# Mutating a minibinder against a Paenibacillaceae site-specific integrase

The target was a site-specific integrase from Paenibacillaceae, or possibly one domain of it.

Target sequence: MTKRCIDDLIDSFTVYLEINRNYSKGTVENYNRTMVRLASWLKETRNITYIEDITANDLQLFLGTLKHPKHTTNTNKRHPKLGTVFAATTRARIISSIKQFFKWAVKQQYLRYDVSQL

Starting binder: SFELTEEVLEKIELIIDILEEYFDKRGKDEDDIEEFIDKNIEKLAKIISEASSEKELEQYLYELLSQ

Modelled complex:
């Protein structure tokens, strides 16, 4: 059984998004950027390069790194609700991209389980 | 306080789309986008309030980005 390199699967995923989902180049690039950031973090911080070695805990740890620690709390004092919504929306987009990648990987039978169910 | 209607939420999504593309072309990541949003939140609120179309919103946002 051949383990699958995360970087190779990200490349295949971007082709799938462009060809099968007919996403624009800009949209595909956004997905690619998110997945490359995840892959780099997994390699450097978790010593993970194969998709089969990724756990749900690894993904939770990654998501914990996306937000700046709250040392800059209340920086948006004049528009705190708007600032909060911006931050939540950007985080939700990253989570959605990761979930789409793992859903695709399971559908392609590169994984047996979708470890990104959060 | 600022009202978070469905129209405002749609404008926020569009702003984030534009910022992601703009900063990606410049080798910047989400931390840079968050910093831009925090620094310009009053101007972004004004853009959201004043733009009557997606084209106007894009125009105002690109003007802000060019400063």

All structures and binding effects here were computed and would need experimental confirmation.

## E30Y

Taken on its own, E30Y appeared to favor predicted binding, and the variant became the current lead. In the binder's second helix, Glu30 had formed a salt bridge with target Arg37. Tyrosine instead lay against target Thr90 and Ile94, suggesting that covering this partly nonpolar patch outweighed the charge pair.

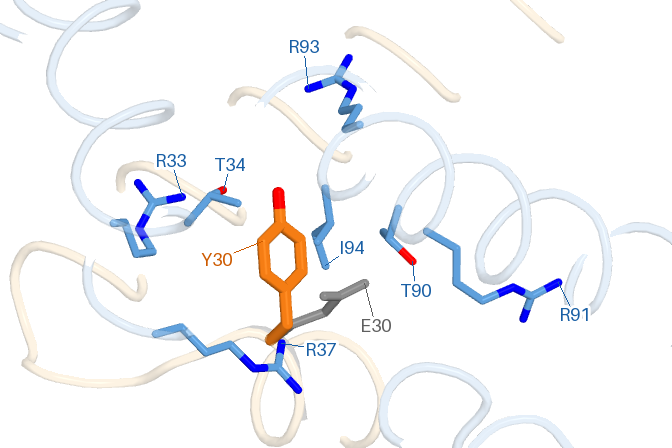
E30Y, with the old side chain gray, the new one orange, and target residues including Arg37, Thr90 and Ile94 blue. The close-ups each come from a single predicted structure, whose polar contacts are dashed; a bond that most other predictions lack is treated as absent in the text.

## L4I, D31Y and E34R

With L4I, D31Y and E34R, the binder was predicted to bind more strongly, and all three were kept. Loop residue Ile4 added target Lys81 and Leu82 to leucine's Val85 contact. Binder Tyr31 replaced a salt bridge to target Arg37 with packing against Arg37 and Leu66. Binder Arg34 traded a hydrogen bond to target Thr90 for packing against Ala87 and Thr90. No single mutation could be credited.

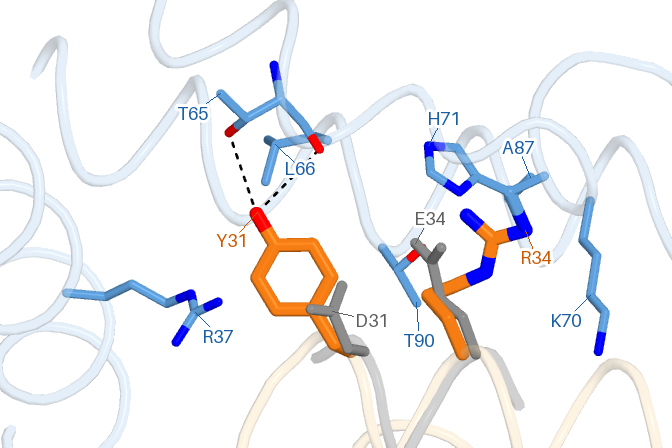
E34R and D31Y beside target Arg37, Leu66, Ala87 and Thr90.

## E20Y

E20Y was a predicted regression from the current lead. In the binder's first helix, Glu20 had hydrogen-bonded to target Asn30 and paired with Arg93. Tyrosine touched both and bonded to the target's Thr90 backbone, which apparently did not repay the lost salt bridge.

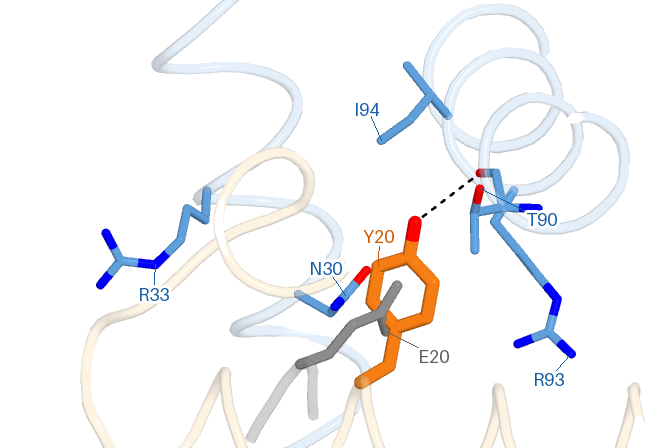
E20Y beside target Asn30, Thr90 and Arg93.

## Y30W, E42P and A45N

Y30W, E42P and A45N were expected to make the binder less potent. Binder Trp30 kept target Ile94 but lost Leu66 and Thr90, while Pro42 gave up a salt bridge to target Arg78. Binder Asn45 added contact with target Leu82. The lost contacts, or proline's strain on a helix, may have been responsible.

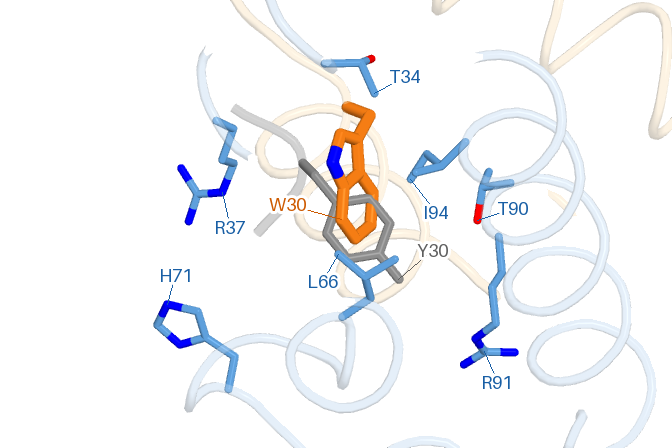
Y30W beside target Leu66, Thr90 and Ile94.

## E20I, E42K and L44M

Taken together, E20I, E42K and L44M appeared to disfavor predicted binding strongly. Removing the binder's glutamates broke salt bridges to target Arg93 and Arg78, and Lys42 brought positive charge to a basic region. Binder Met44 met target Phe86 as leucine had, so the charge changes seemed the likelier cause.

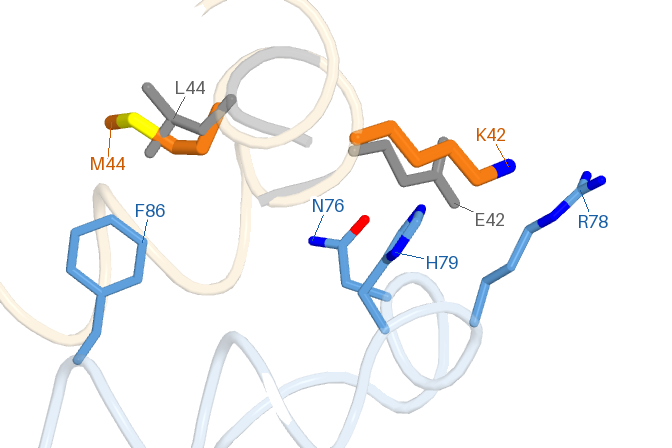
E42K and L44M beside target Arg78, His79 and Phe86.

## F2K, E13M and I41P

The variant with F2K, E13M and I41P was predicted to bind far more weakly, and it could not be placed reliably on the target. Binder Phe2 had made little contact, but Glu13 had paired with target Arg93, and Ile41 had rested against target Asn76, Leu82 and Phe86. Proline may have disrupted both that packing and the second helix.

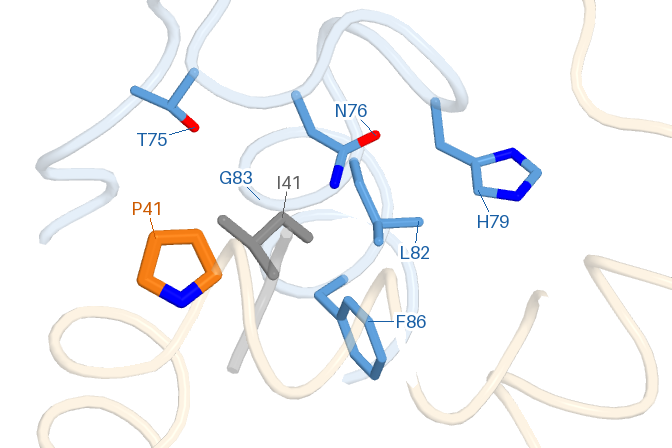
I41P beside target Asn76, Leu82 and Phe86.

## E13P and I16L

E13P with I16L brought essentially no predicted change, so the current lead stayed. Binder Pro13 lost the salt bridge to target Arg93 but kept the backbone hydrogen bond. Binder Leu16 retained target Phe86, Thr89 and Arg93 while losing Thr90. The position 13 salt bridge seemed dispensable in this combination.

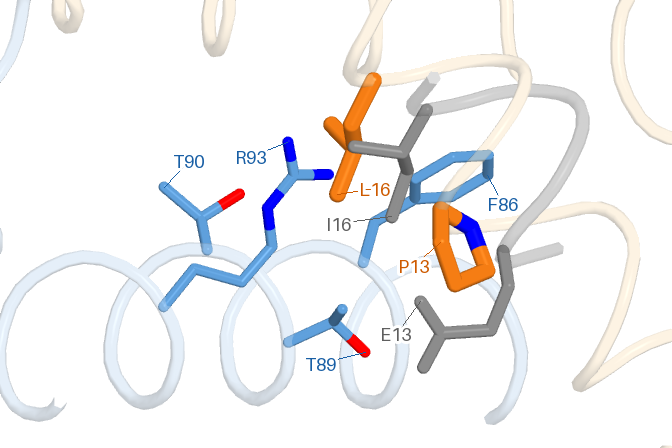
I16L and E13P beside target Phe86, Thr89, Thr90 and Arg93.

## E13M, R34Q and D38P

E13M, R34Q and D38P were expected to leave the binder far less potent. Binder Met13 lost the bonds to target Arg93, and Gln34 only grazed target Ala87 and Thr90, where arginine had packed. Binder Asp38 had offered little contact, so any cost of proline there probably came through the helix backbone.

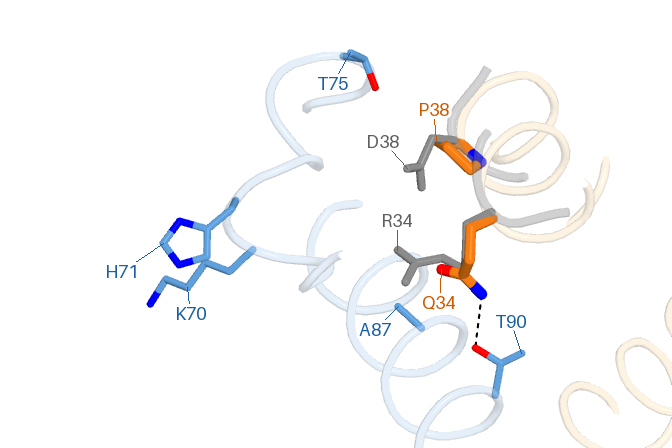
R34Q and D38P beside target Thr75, Ala87 and Thr90.

## E20M and R34H

As a pair, E20M and R34H appeared to disfavor modelled binding. Uncharged binder Met20 lost glutamate's links to target Asn30 and Arg93, echoing E20Y. The binder's shorter His34 reached target Ala87 but not Thr90, which may have added to the cost.

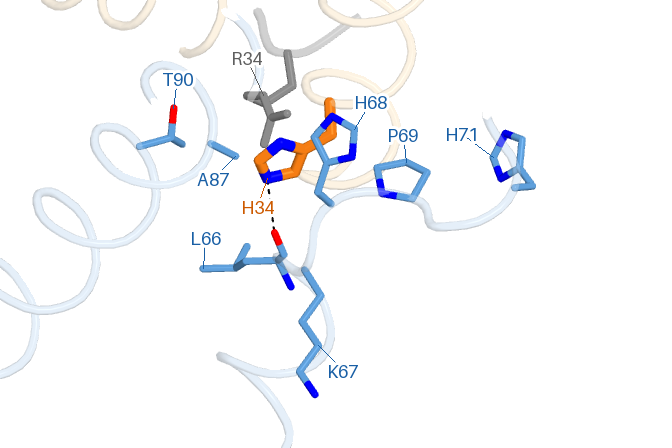
R34H beside target Leu66, Ala87 and Thr90.

## Y31Q

With Y31Q alone, the binder was predicted to bind more weakly than the current lead. Tyrosine had lain against target Arg37 and Leu66, whereas glutamine merely brushed His68, Pro69 and Lys70. This suggested that the ring mattered, plausibly because its flat face suits both arginine and leucine.

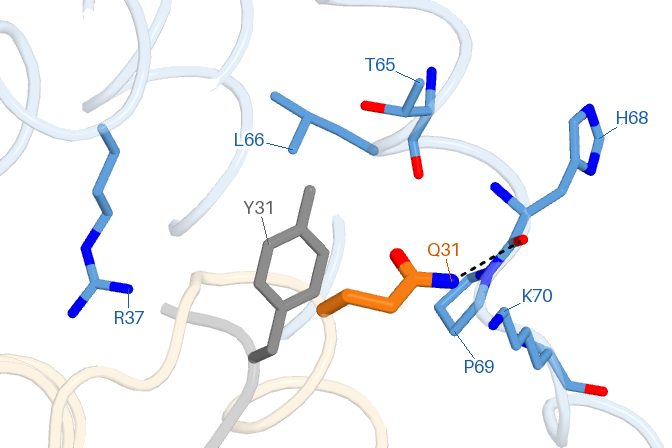
Y31Q beside target Arg37, Leu66, His68, Pro69 and Lys70.

## I12V, I16L and D24F

I12V, I16L and D24F gave a predicted improvement and were carried forward. Binder Val12 exchanged target Leu82 for Thr89, and Leu16 again lost target Thr90. Binder Asp24 had paired with target Arg33 but sat near the negatively charged Glu29, whereas phenylalanine packed against target Asn30 and Arg33. Relief of that repulsion may have helped, although D24F was not tested alone.

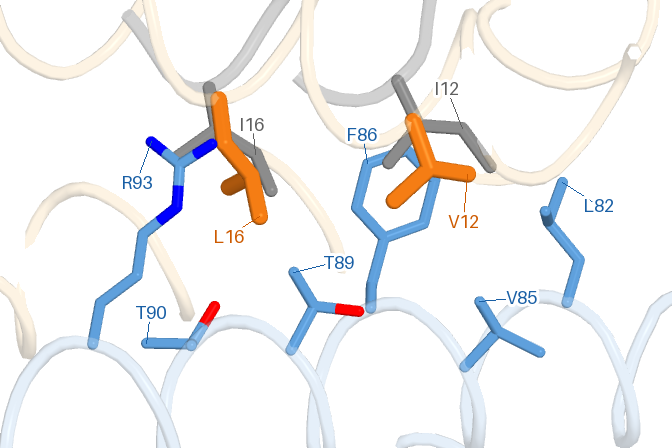
I16L and I12V beside target Leu82, Val85, Phe86 and Thr89.

## L16H and R34F

L16H and R34F were expected to render the binder less potent. Binder His16 kept leucine's contacts and added a hydrogen bond to target Thr90, but put a polar ring against Phe86. Binder Phe34 packed against target Ala87, Thr90 and Ile94, losing the hydrogen bond that arginine now made to the target's Leu66 backbone. Either change could have outweighed the added contacts.

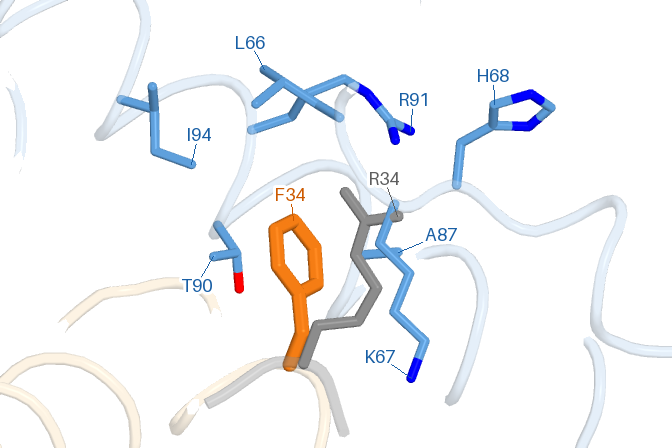
R34F beside target Leu66, Ala87, Thr90 and Ile94.

## V12L and I15V

Together, V12L and I15V appeared to favor computed binding, and this variant became the current lead. Both first-helix positions kept their target partners: Val85, Phe86 and Thr89 for binder Leu12, and Phe86 for binder Val15. Those contacts did not explain the gain, though subtle repacking was possible, since binder Leu16 gained target Thr90 and binder Tyr31 gained target Thr65.

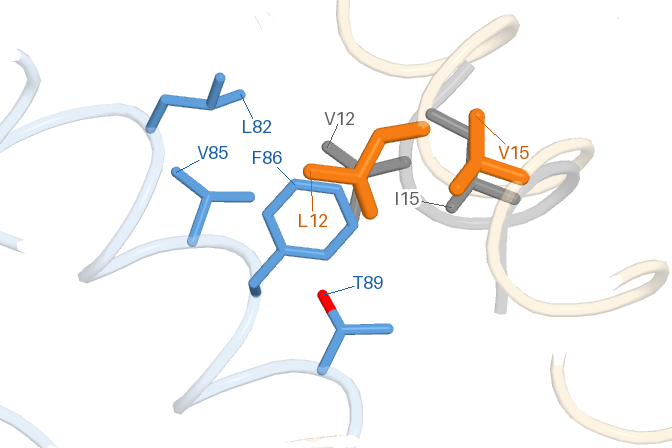
V12L and I15V beside target Val85, Phe86 and Thr89.

## D29E and R34F

The binder carrying D29E and R34F was predicted to bind far more weakly. In its loop, Glu29 preserved the salt bridge to target Arg37. Binder Arg34 had been hydrogen-bonding to target Thr90 and the backbones of Leu66 and Ala87, but phenylalanine only rested against Thr90. Losing arginine's hydrogen-bond donors seemed the likelier cause.

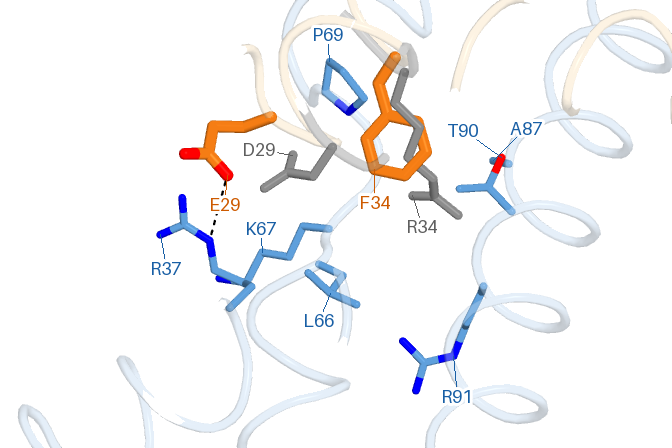
R34F and D29E beside target Arg37, Leu66, Ala87 and Thr90.

## L16E and I37A

L16E with I37A was a large predicted regression. Binder Glu16 hydrogen-bonded to target Thr90 but abandoned leucine's packing against Phe86 and Thr89. Binder Ala37 still touched target Phe86, with a much smaller side chain. Both mutations probably thinned the nonpolar cover around that ring.

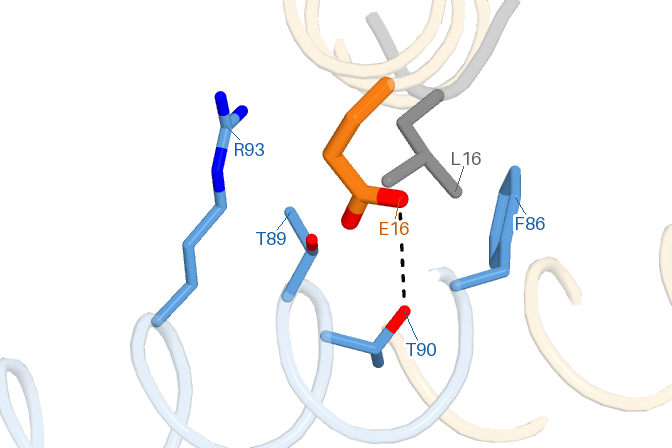
L16E beside target Phe86, Thr89, Thr90 and Arg93.

## D17V, D29Q and Y31R

D17V, D29Q and Y31R were expected to make the binder far less potent, and no dependable binding arrangement emerged. Binder Asp17 and Asp29 had paired with target Arg93 and Arg37, respectively. Removing those acids while replacing binder Tyr31 with a positive charge near target Arg37 may have spoiled both charge matching and packing.

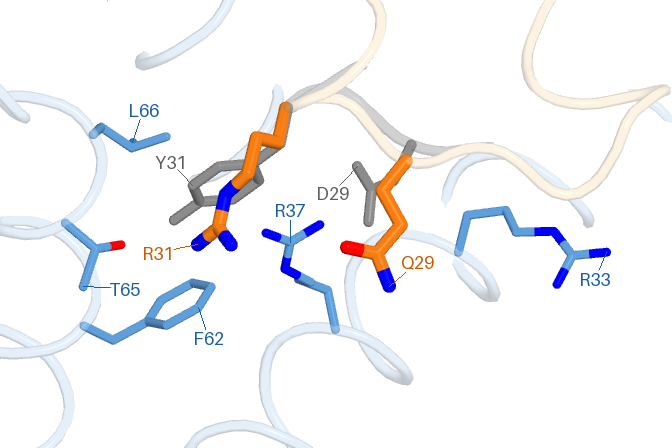
Y31R and D29Q, overlaid on the earlier design's pose, beside target Arg37, Thr65 and Leu66.

## V15M, F24N and Y31D

In combination, V15M, F24N and Y31D appeared to disfavor predicted binding strongly, leaving the binder's placement uncertain. Binder Val15 had touched target Phe86, while Phe24 had covered target Glu29, Asn30 and Arg33, and Tyr31 had covered target Arg37, Thr65 and Leu66. Small polar side chains probably could not replace those rings.

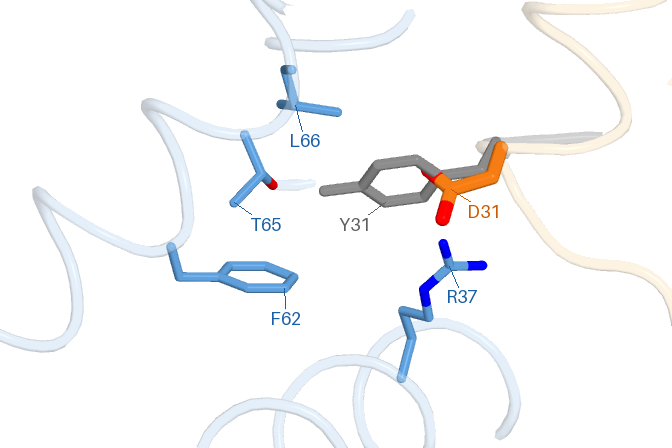
Y31D, overlaid on the earlier design's pose, beside target Arg37, Thr65 and Leu66.

## F24E and Y31Q

With F24E and Y31Q, the binder was computed to bind far more weakly than the current lead. Binder Glu24 returned a negative charge to the vicinity of target Glu29, while binder Gln31 kept target Arg37 but lost Thr65 and Leu66. Repulsion may have compounded the lost packing.

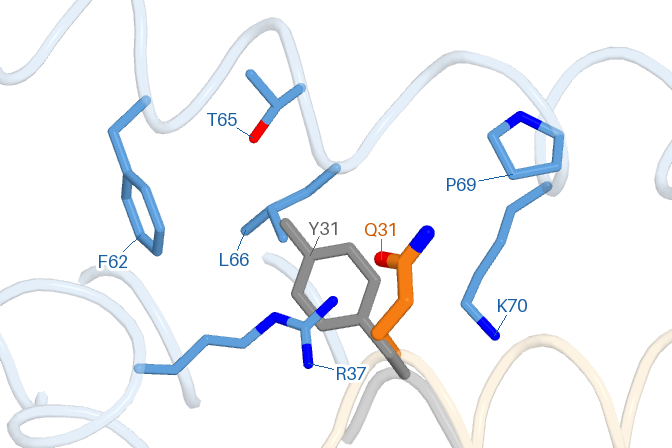
Y31Q beside target Arg37, Thr65 and Leu66.

## What the predictions favored

The best design came from the V12L and I15V variant and was predicted to bind far better than the start. Relative to the starting binder, it carried L4I, I12L, I15V, I16L, D24F, E30Y, D31Y and E34R.

Final binder: SFEITEEVLEKLELVLDILEEYFFKRGKDYYDIREFIDKNIEKLAKIISEASSEKELEQYLYELLSQ

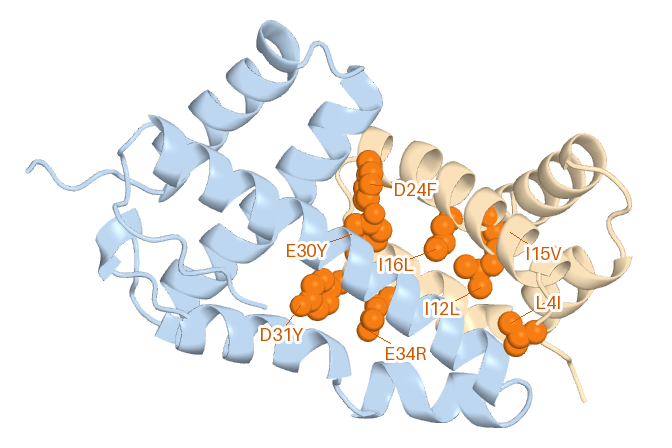
The final complex, with the target pale blue, the binder pale orange, and side chains that differ from the start as orange spheres.

The predictions favored aliphatic side chains at binder positions 4, 12, 15, 16, 37, 41 and 48, covering target Leu82, Val85 and Phe86. Beside that core, they favored binder Phe24, Tyr30 and Tyr31, with single mutations supporting both tyrosines. At binder position 34, arginine offered reach and hydrogen-bond donors, and every variant replacing it fared worse, though always alongside other mutations.

Acidic binder residues suited the target's arginines: Glu20 and Asp17 for Arg93, Asp29 for Arg37, and Glu42 for Arg78. The evidence was clearest for binder Glu20, whereas Glu13 could be replaced in one combination.

The predictions argued against removing binder Glu20 or Tyr31. Less directly, combined mutations argued against an acid at binder position 24, polar side chains at 16, a positive charge at 42, and proline in the second helix.